A binder for this site has to cover an oily patch where strands meet a helix, while also accommodating an exposed stretch of backbone and the charged side chains around the rim. The target was the FAD-binding PCMH-type domain of UDP-N-acetylenolpyruvoylglucosamine reductase from Anaeromyxobacter sp., and the binder was a 113-residue nanobody. All structures and binding changes described here were computed by a predictive model, not measured.

Target sequence: RVGGPADLLCRPADGDALSALLRAVRELGVPLSVLGGGANTLVADAGVRGVVLRLPQEFPGESTDGGTLVLSAGAPISRLPARAHAHGLVGMEFLGGIPGTLGGAAAMNAGTRLGEMKDVVTRLELATPDGTGFVPASALGYAYRTCRLPPGAVIARVEVRLHAG

Starting nanobody: DVQLQASGGGSVQAGGSLRLSCVASQNLSSGTLMGWYRQVPGSQRERVALIYNKVPFYAGSVEGRFTISRDNAKNSIYLQMNNLKPEDSAVYYCRADYGRPYWGQGTQVTVSS

Numbering runs sequentially along each chain and follows no antibody scheme. The starting design, which served as the first baseline, met the target mainly through its second complementarity-determining region, CDR2. There, Tyr52 lay against Ala24, Glu27 and Leu28 of the target helix, and both Tyr52 and Asn53 hydrogen-bonded to Glu27. Binder Val55 covered target Ala20, Leu21 and Ala24, while binder Phe57 touched target Leu8, Leu21 and Val51. Binder Tyr58 paired its backbone with that of target Leu9. The binder's Leu50 and framework Arg47 leaned on target Leu8, and framework Glu63 formed a salt bridge with target Arg11.

The first variant, Y52D+F57Y, was predicted to impair binding severely. The model could not place it confidently, so there were no new contacts to interpret. Aspartate would put a negative charge beside target Glu27, and tyrosine at binder position 57 would bring a hydroxyl into nonpolar surroundings. Either could have been costly.

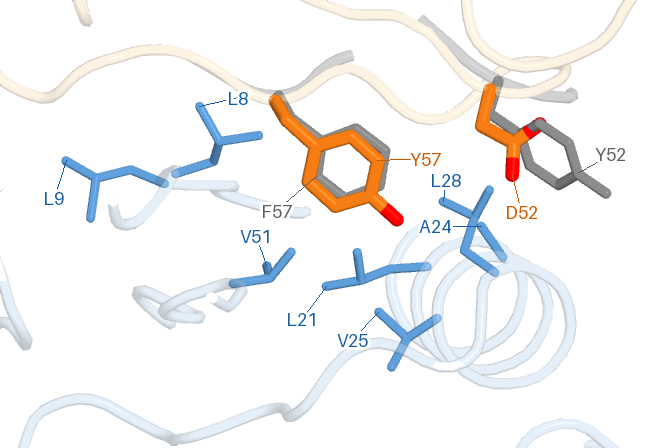
Y52D+F57Y overlaid on the baseline pose, with old side chains in gray, new ones in orange, and target residues including Leu8, Leu21, Ala24 and Leu28 in blue. These views use one predicted model apiece and draw its polar contacts as dashes; the description keeps to bonds found in a majority of the models.

F57M+G99R came out ahead in the prediction and became the baseline. Met57 kept the contact with target Leu8, though not those that phenylalanine had made with Leu21 and Val51. Binder position 99, in CDR3, had no consistent contact with the target before or after. A flexible methionine may have suited the patch better than a rigid ring, but the contacts did not explain the gain, and neither substitution was tested alone.

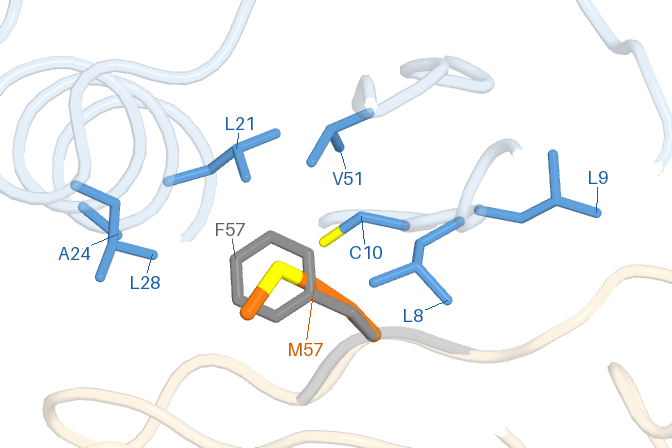
F57M among target residues including Leu8, Cys10, Leu21 and Val51.

With V55L, predicted affinity fell sharply. Valine had fitted against Ala20, Leu21 and Ala24 on the target helix, whereas the leucine variant had no reliable placement. Leucine is also hydrophobic, but it is longer and branches farther from the backbone, which suggests that this spot was sensitive to size and shape.

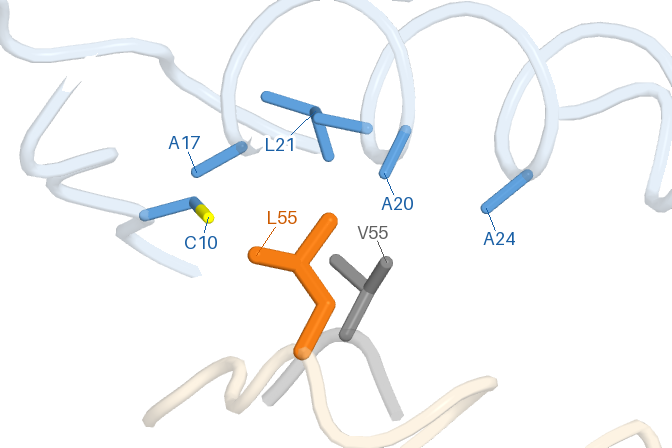
V55L beside target Ala17, Ala20, Leu21 and Ala24.

The predicted effect of Y52R+N53Y was strongly negative. Both original residues had hydrogen-bonded to target Glu27, and no trustworthy arrangement emerged for their replacements. Arginine could in principle pair with glutamate, but its broad charged group and a new neighboring ring may have been hard to fit against the helix together.

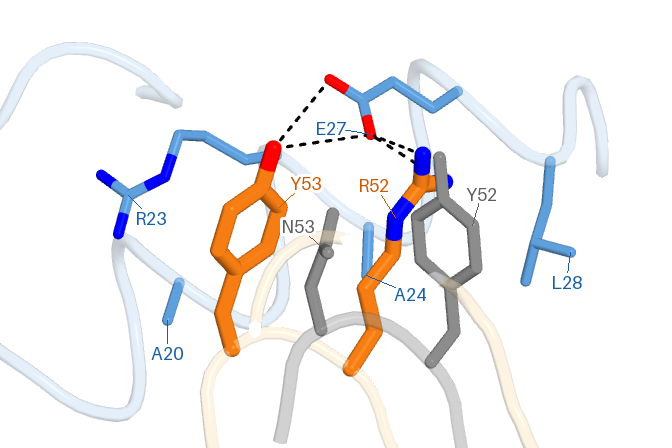
Y52R+N53Y near target Arg23, Ala24, Glu27 and Leu28.

L50V+Y52G was predicted to destabilize the complex greatly, and the binder's position became uncertain. Valine would shorten the side chain that had reached target Leu8. Glycine would remove the ring that had covered target Ala24, Glu27 and Leu28, and also loosen the binder's backbone. Lost packing was therefore a plausible cause, at either position or both.

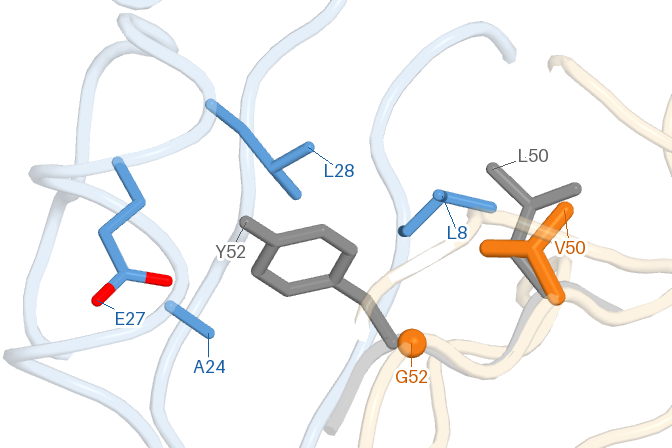
L50V+Y52G superimposed on the baseline pose, with target Leu8, Ala24, Glu27 and Leu28.

A59M left predicted binding essentially unchanged and was not kept. Alanine at this CDR2 position had only grazed target Asp7 and Leu8, and methionine did the same. A larger hydrophobic side chain generally helps only when it finds a surface to bury itself against.

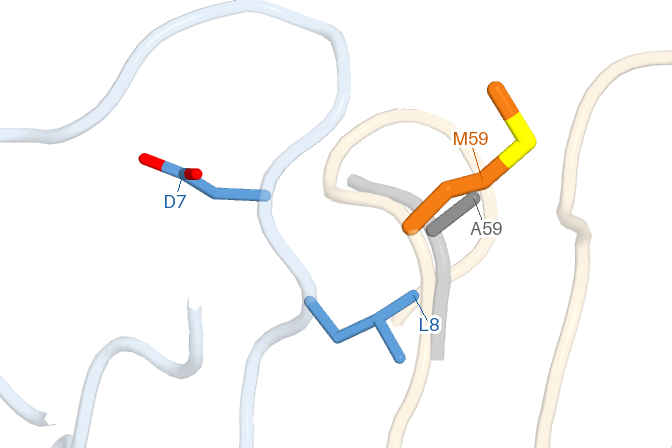
A59M next to target Asp7 and Leu8.

V55F+P56D came out far behind in the prediction, with no dependable model of the complex. Phenylalanine would demand much more room on the target helix than valine, consistent with the result for leucine. However, binder Pro56, which had only brushed target Leu9 and Cys10, may have helped hold CDR2 in shape, so the loss could not be assigned to position 55 alone.

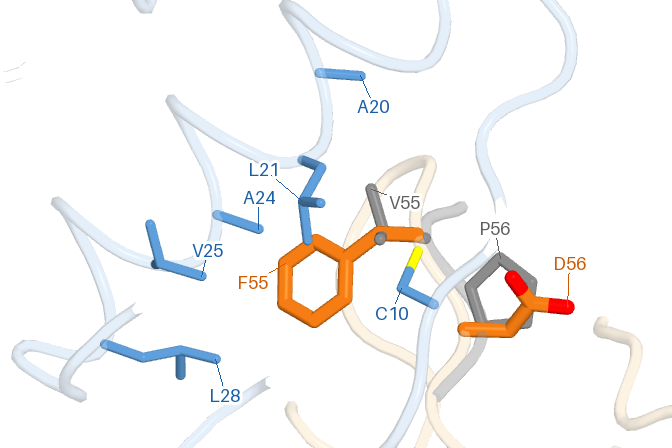
V55F+P56D laid over the baseline pose near target Cys10, Ala20, Leu21 and Ala24.

Y52P caused a large fall in predicted affinity. Tyrosine had supplied both packing against the helix and a hydrogen bond to target Glu27, and without it the model found no convincing fit. Proline has neither that reach nor a hydrogen-bond donor, and its constrained backbone may also have distorted CDR2.

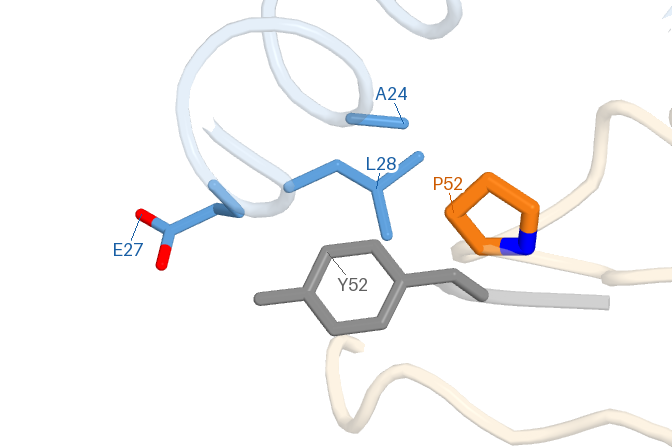
Y52P facing target Ala24, Glu27 and Leu28.

L33I, in CDR1, was predicted to impair binding. Isoleucine pressed against target Leu28, which leucine had scarcely reached, and the binder shifted. Binder Leu50 also gained Leu28, but Tyr52 moved off it toward target Ala20 and Arg23. Asn53 lost its hydrogen bond to target Glu27, and Val55 lost target Ala20. The new local contact apparently came at the expense of the arrangement next door.

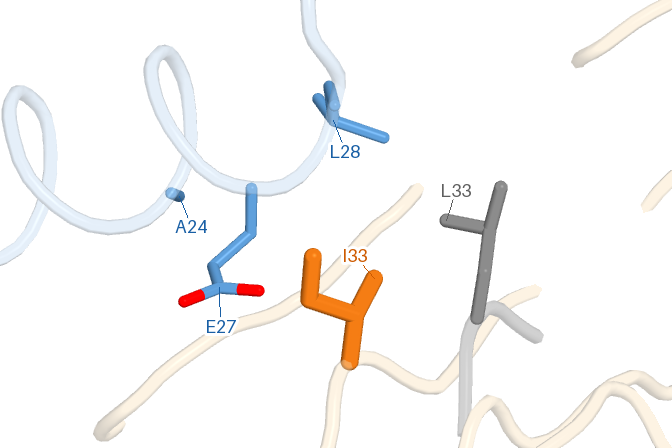
L33I with target Ala24, Glu27 and Leu28.

Y52K+N53H+A59M was predicted to improve binding, and all three substitutions entered the baseline. Lys52 retained the packing on target Ala24, Glu27 and Leu28 and replaced tyrosine's hydrogen bond with a salt bridge to Glu27. Lysine suits such a rim because its hydrocarbon stem can cover nonpolar surface while its tip meets an acid. His53 preserved a hydrogen bond to Glu27 and added packing against target Arg23, Ala24 and Glu27. Elsewhere, binder Met57 gained target Cys10, and binder Glu63 lost its packing on target Arg11. Met59 remained peripheral and had been neutral alone, so the gain probably came from position 52, position 53 or both.

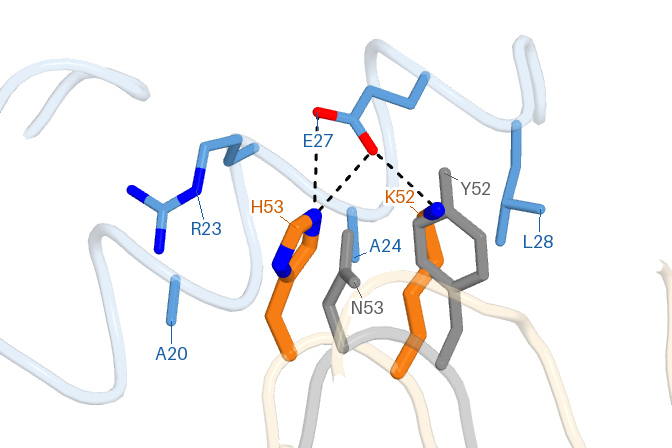
Y52K+N53H alongside target Arg23, Ala24, Glu27 and Leu28.

H53Y+V55Y had a negative predicted effect. Tyr53 rested on target Ala20, abandoning histidine's contacts, while Tyr55 extended to target Asp16 and Ala17 as well as Ala20 and Leu21. The binder moved and picked up other contacts, including a backbone hydrogen bond from its Gly60 to target Pro5. Yet Lys52 no longer lay against target Glu27 and Leu28, and Arg47 lost a hydrogen bond to the backbone of target Ala6. The larger rings seem to have drawn CDR2 away from a more favorable position.

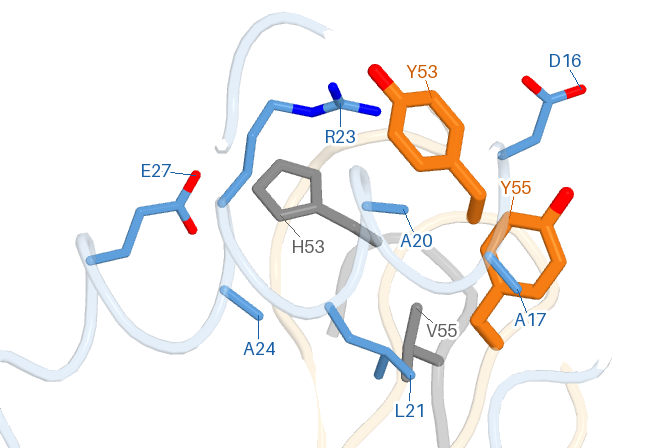
H53Y+V55Y with target residues including Asp16, Ala17, Ala20, Leu21 and Glu27.

H53N, which restored the starting residue, was predicted to destabilize the complex markedly. Histidine had packed against the helix and hydrogen-bonded to target Glu27, but asparagine merely skimmed target Ala20, Arg23 and Ala24. This single substitution showed that His53 mattered to the prediction for this baseline. Asparagine had reached Glu27 when its neighbor was Tyr52, so its usefulness appeared to depend on context.

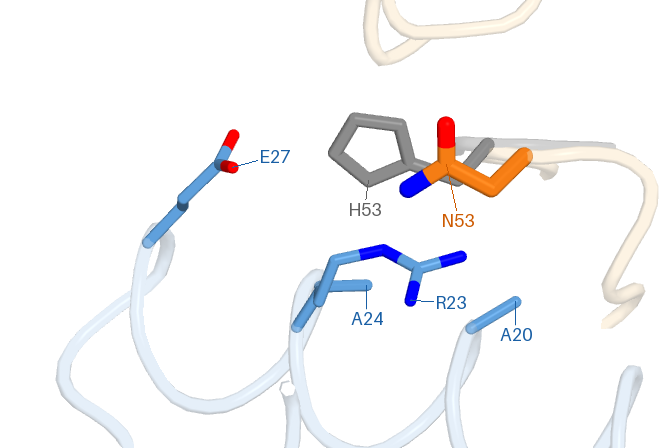
H53N near target Ala20, Arg23, Ala24 and Glu27.

With V55T, predicted affinity dropped steeply. Valine had been touching target Ala20 and Leu21, and the threonine variant could not be positioned with confidence. Threonine has nearly the same shape but carries a hydroxyl in place of a methyl group. The likely penalty was burying that polar group against nonpolar side chains.

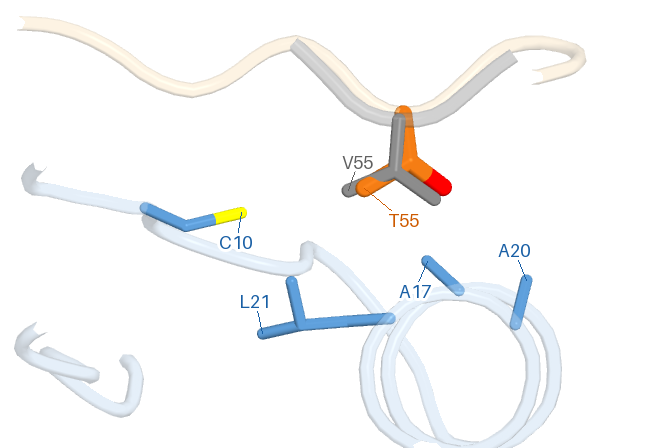
V55T beside target Cys10, Ala17, Ala20 and Leu21.

H53D+Y58I came out about level in the prediction, and the baseline was retained. Asp53 exchanged histidine's contacts for a salt bridge with target Arg23. Ile58 kept the hydrogen bond to target Leu9, which involves only backbone atoms. As the binder shifted, its Gly60 gained a backbone hydrogen bond with target Asp7 and its Leu50 reached target Leu28, while Lys52 lost Leu28 and Arg47 lost its bond to target Ala6. Gains and losses seem to have roughly canceled.

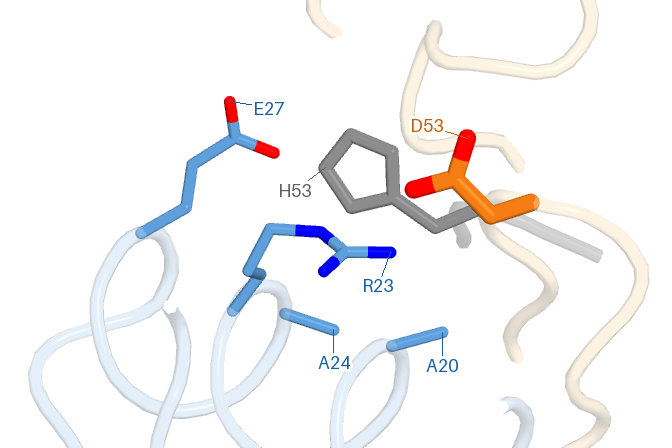
H53D with target Ala20, Arg23, Ala24 and Glu27.

L33A was predicted to stabilize the complex and was carried forward. In the baseline it replaced, binder Leu33 had come to rest against target Leu28, whereas alanine hardly touched it. The contacts alone did not explain the benefit. A small residue here may have left CDR2 more room to settle, which would also fit the unfavorable shift seen with isoleucine.

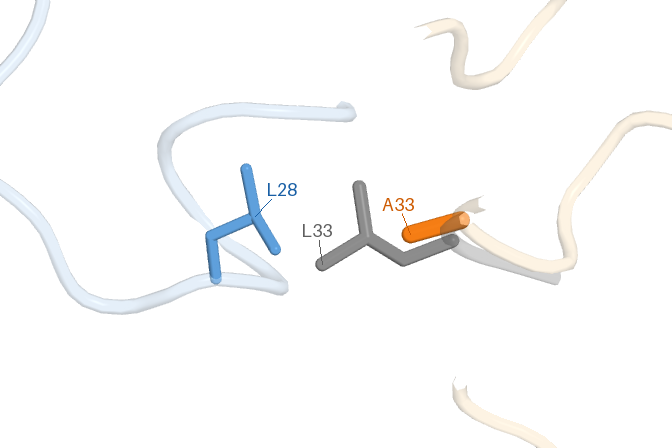
L33A opposite target Leu28.

A33V+M57L+Y58E was predicted to impair binding heavily, and no credible placement emerged. In the baseline, Met57 had been nestled among target Leu8, Cys10, Leu21 and Val51, a fit that branched leucine might not reproduce. Valine also returned bulk to binder position 33, and glutamate added a charge where the binder's backbone paired with target Leu9. These effects could not be separated.

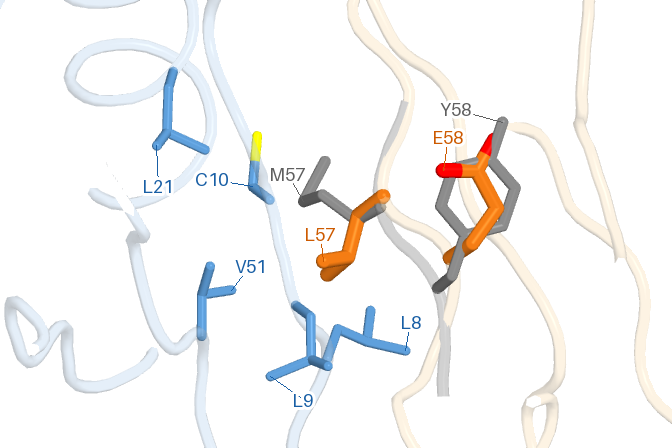
M57L+Y58E overlaid on the baseline pose, with target Leu8, Leu9, Cys10, Leu21 and Val51.

The best design overall was the starting nanobody with L33A+Y52K+N53H+F57M+A59M+G99R. It came out far ahead of the start in the prediction, and its interface was modelled with confidence.

Final sequence: DVQLQASGGGSVQAGGSLRLSCVASQNLSSGTAMGWYRQVPGSQRERVALIKHKVPMYMGSVEGRFTISRDNAKNSIYLQMNNLKPEDSAVYYCRADYRRPYWGQGTQVTVSS

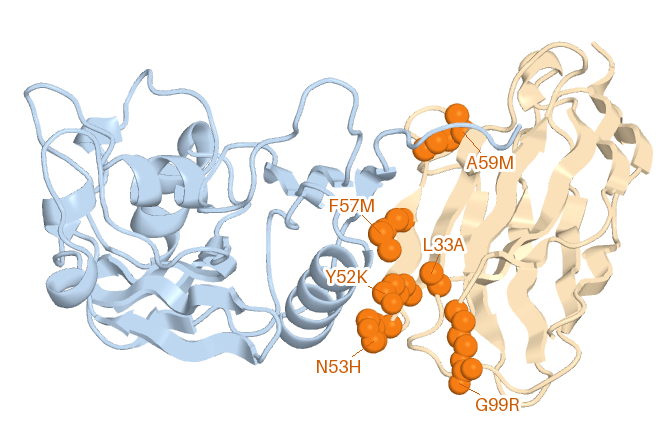
The whole final complex, with the target in pale blue, the binder in pale orange, and side chains that differ from the start as orange spheres.

For this target, the predictions favor an interface carried by CDR2, with a closely fitted nonpolar center and a polar rim. In the center, they favor a small hydrophobic valine at binder position 55 against target Ala20 and Leu21, since every variant that replaced it fell behind. Methionine at 57 fitted among target Leu8, Cys10, Leu21 and Val51, although its benefit was never isolated. At the rim, they favor Lys52 together with His53, both lying on the helix and engaging target Glu27. An aspartate at 53 paired with target Arg23 was a comparable alternative in the one combination tried.

Supporting contacts came from binder Arg47 and Leu50 on target Leu8, the backbone of binder position 58 on target Leu9, and binder Glu63 on target Arg11. The predictions prefer a small side chain at binder position 33 and show no clear need for Met59 or Arg99. They argue against extra bulk or polarity at 55, against residues at 52 that cannot both cover the helix and bond to Glu27, and against new contacts that pull CDR2 away from that glutamate.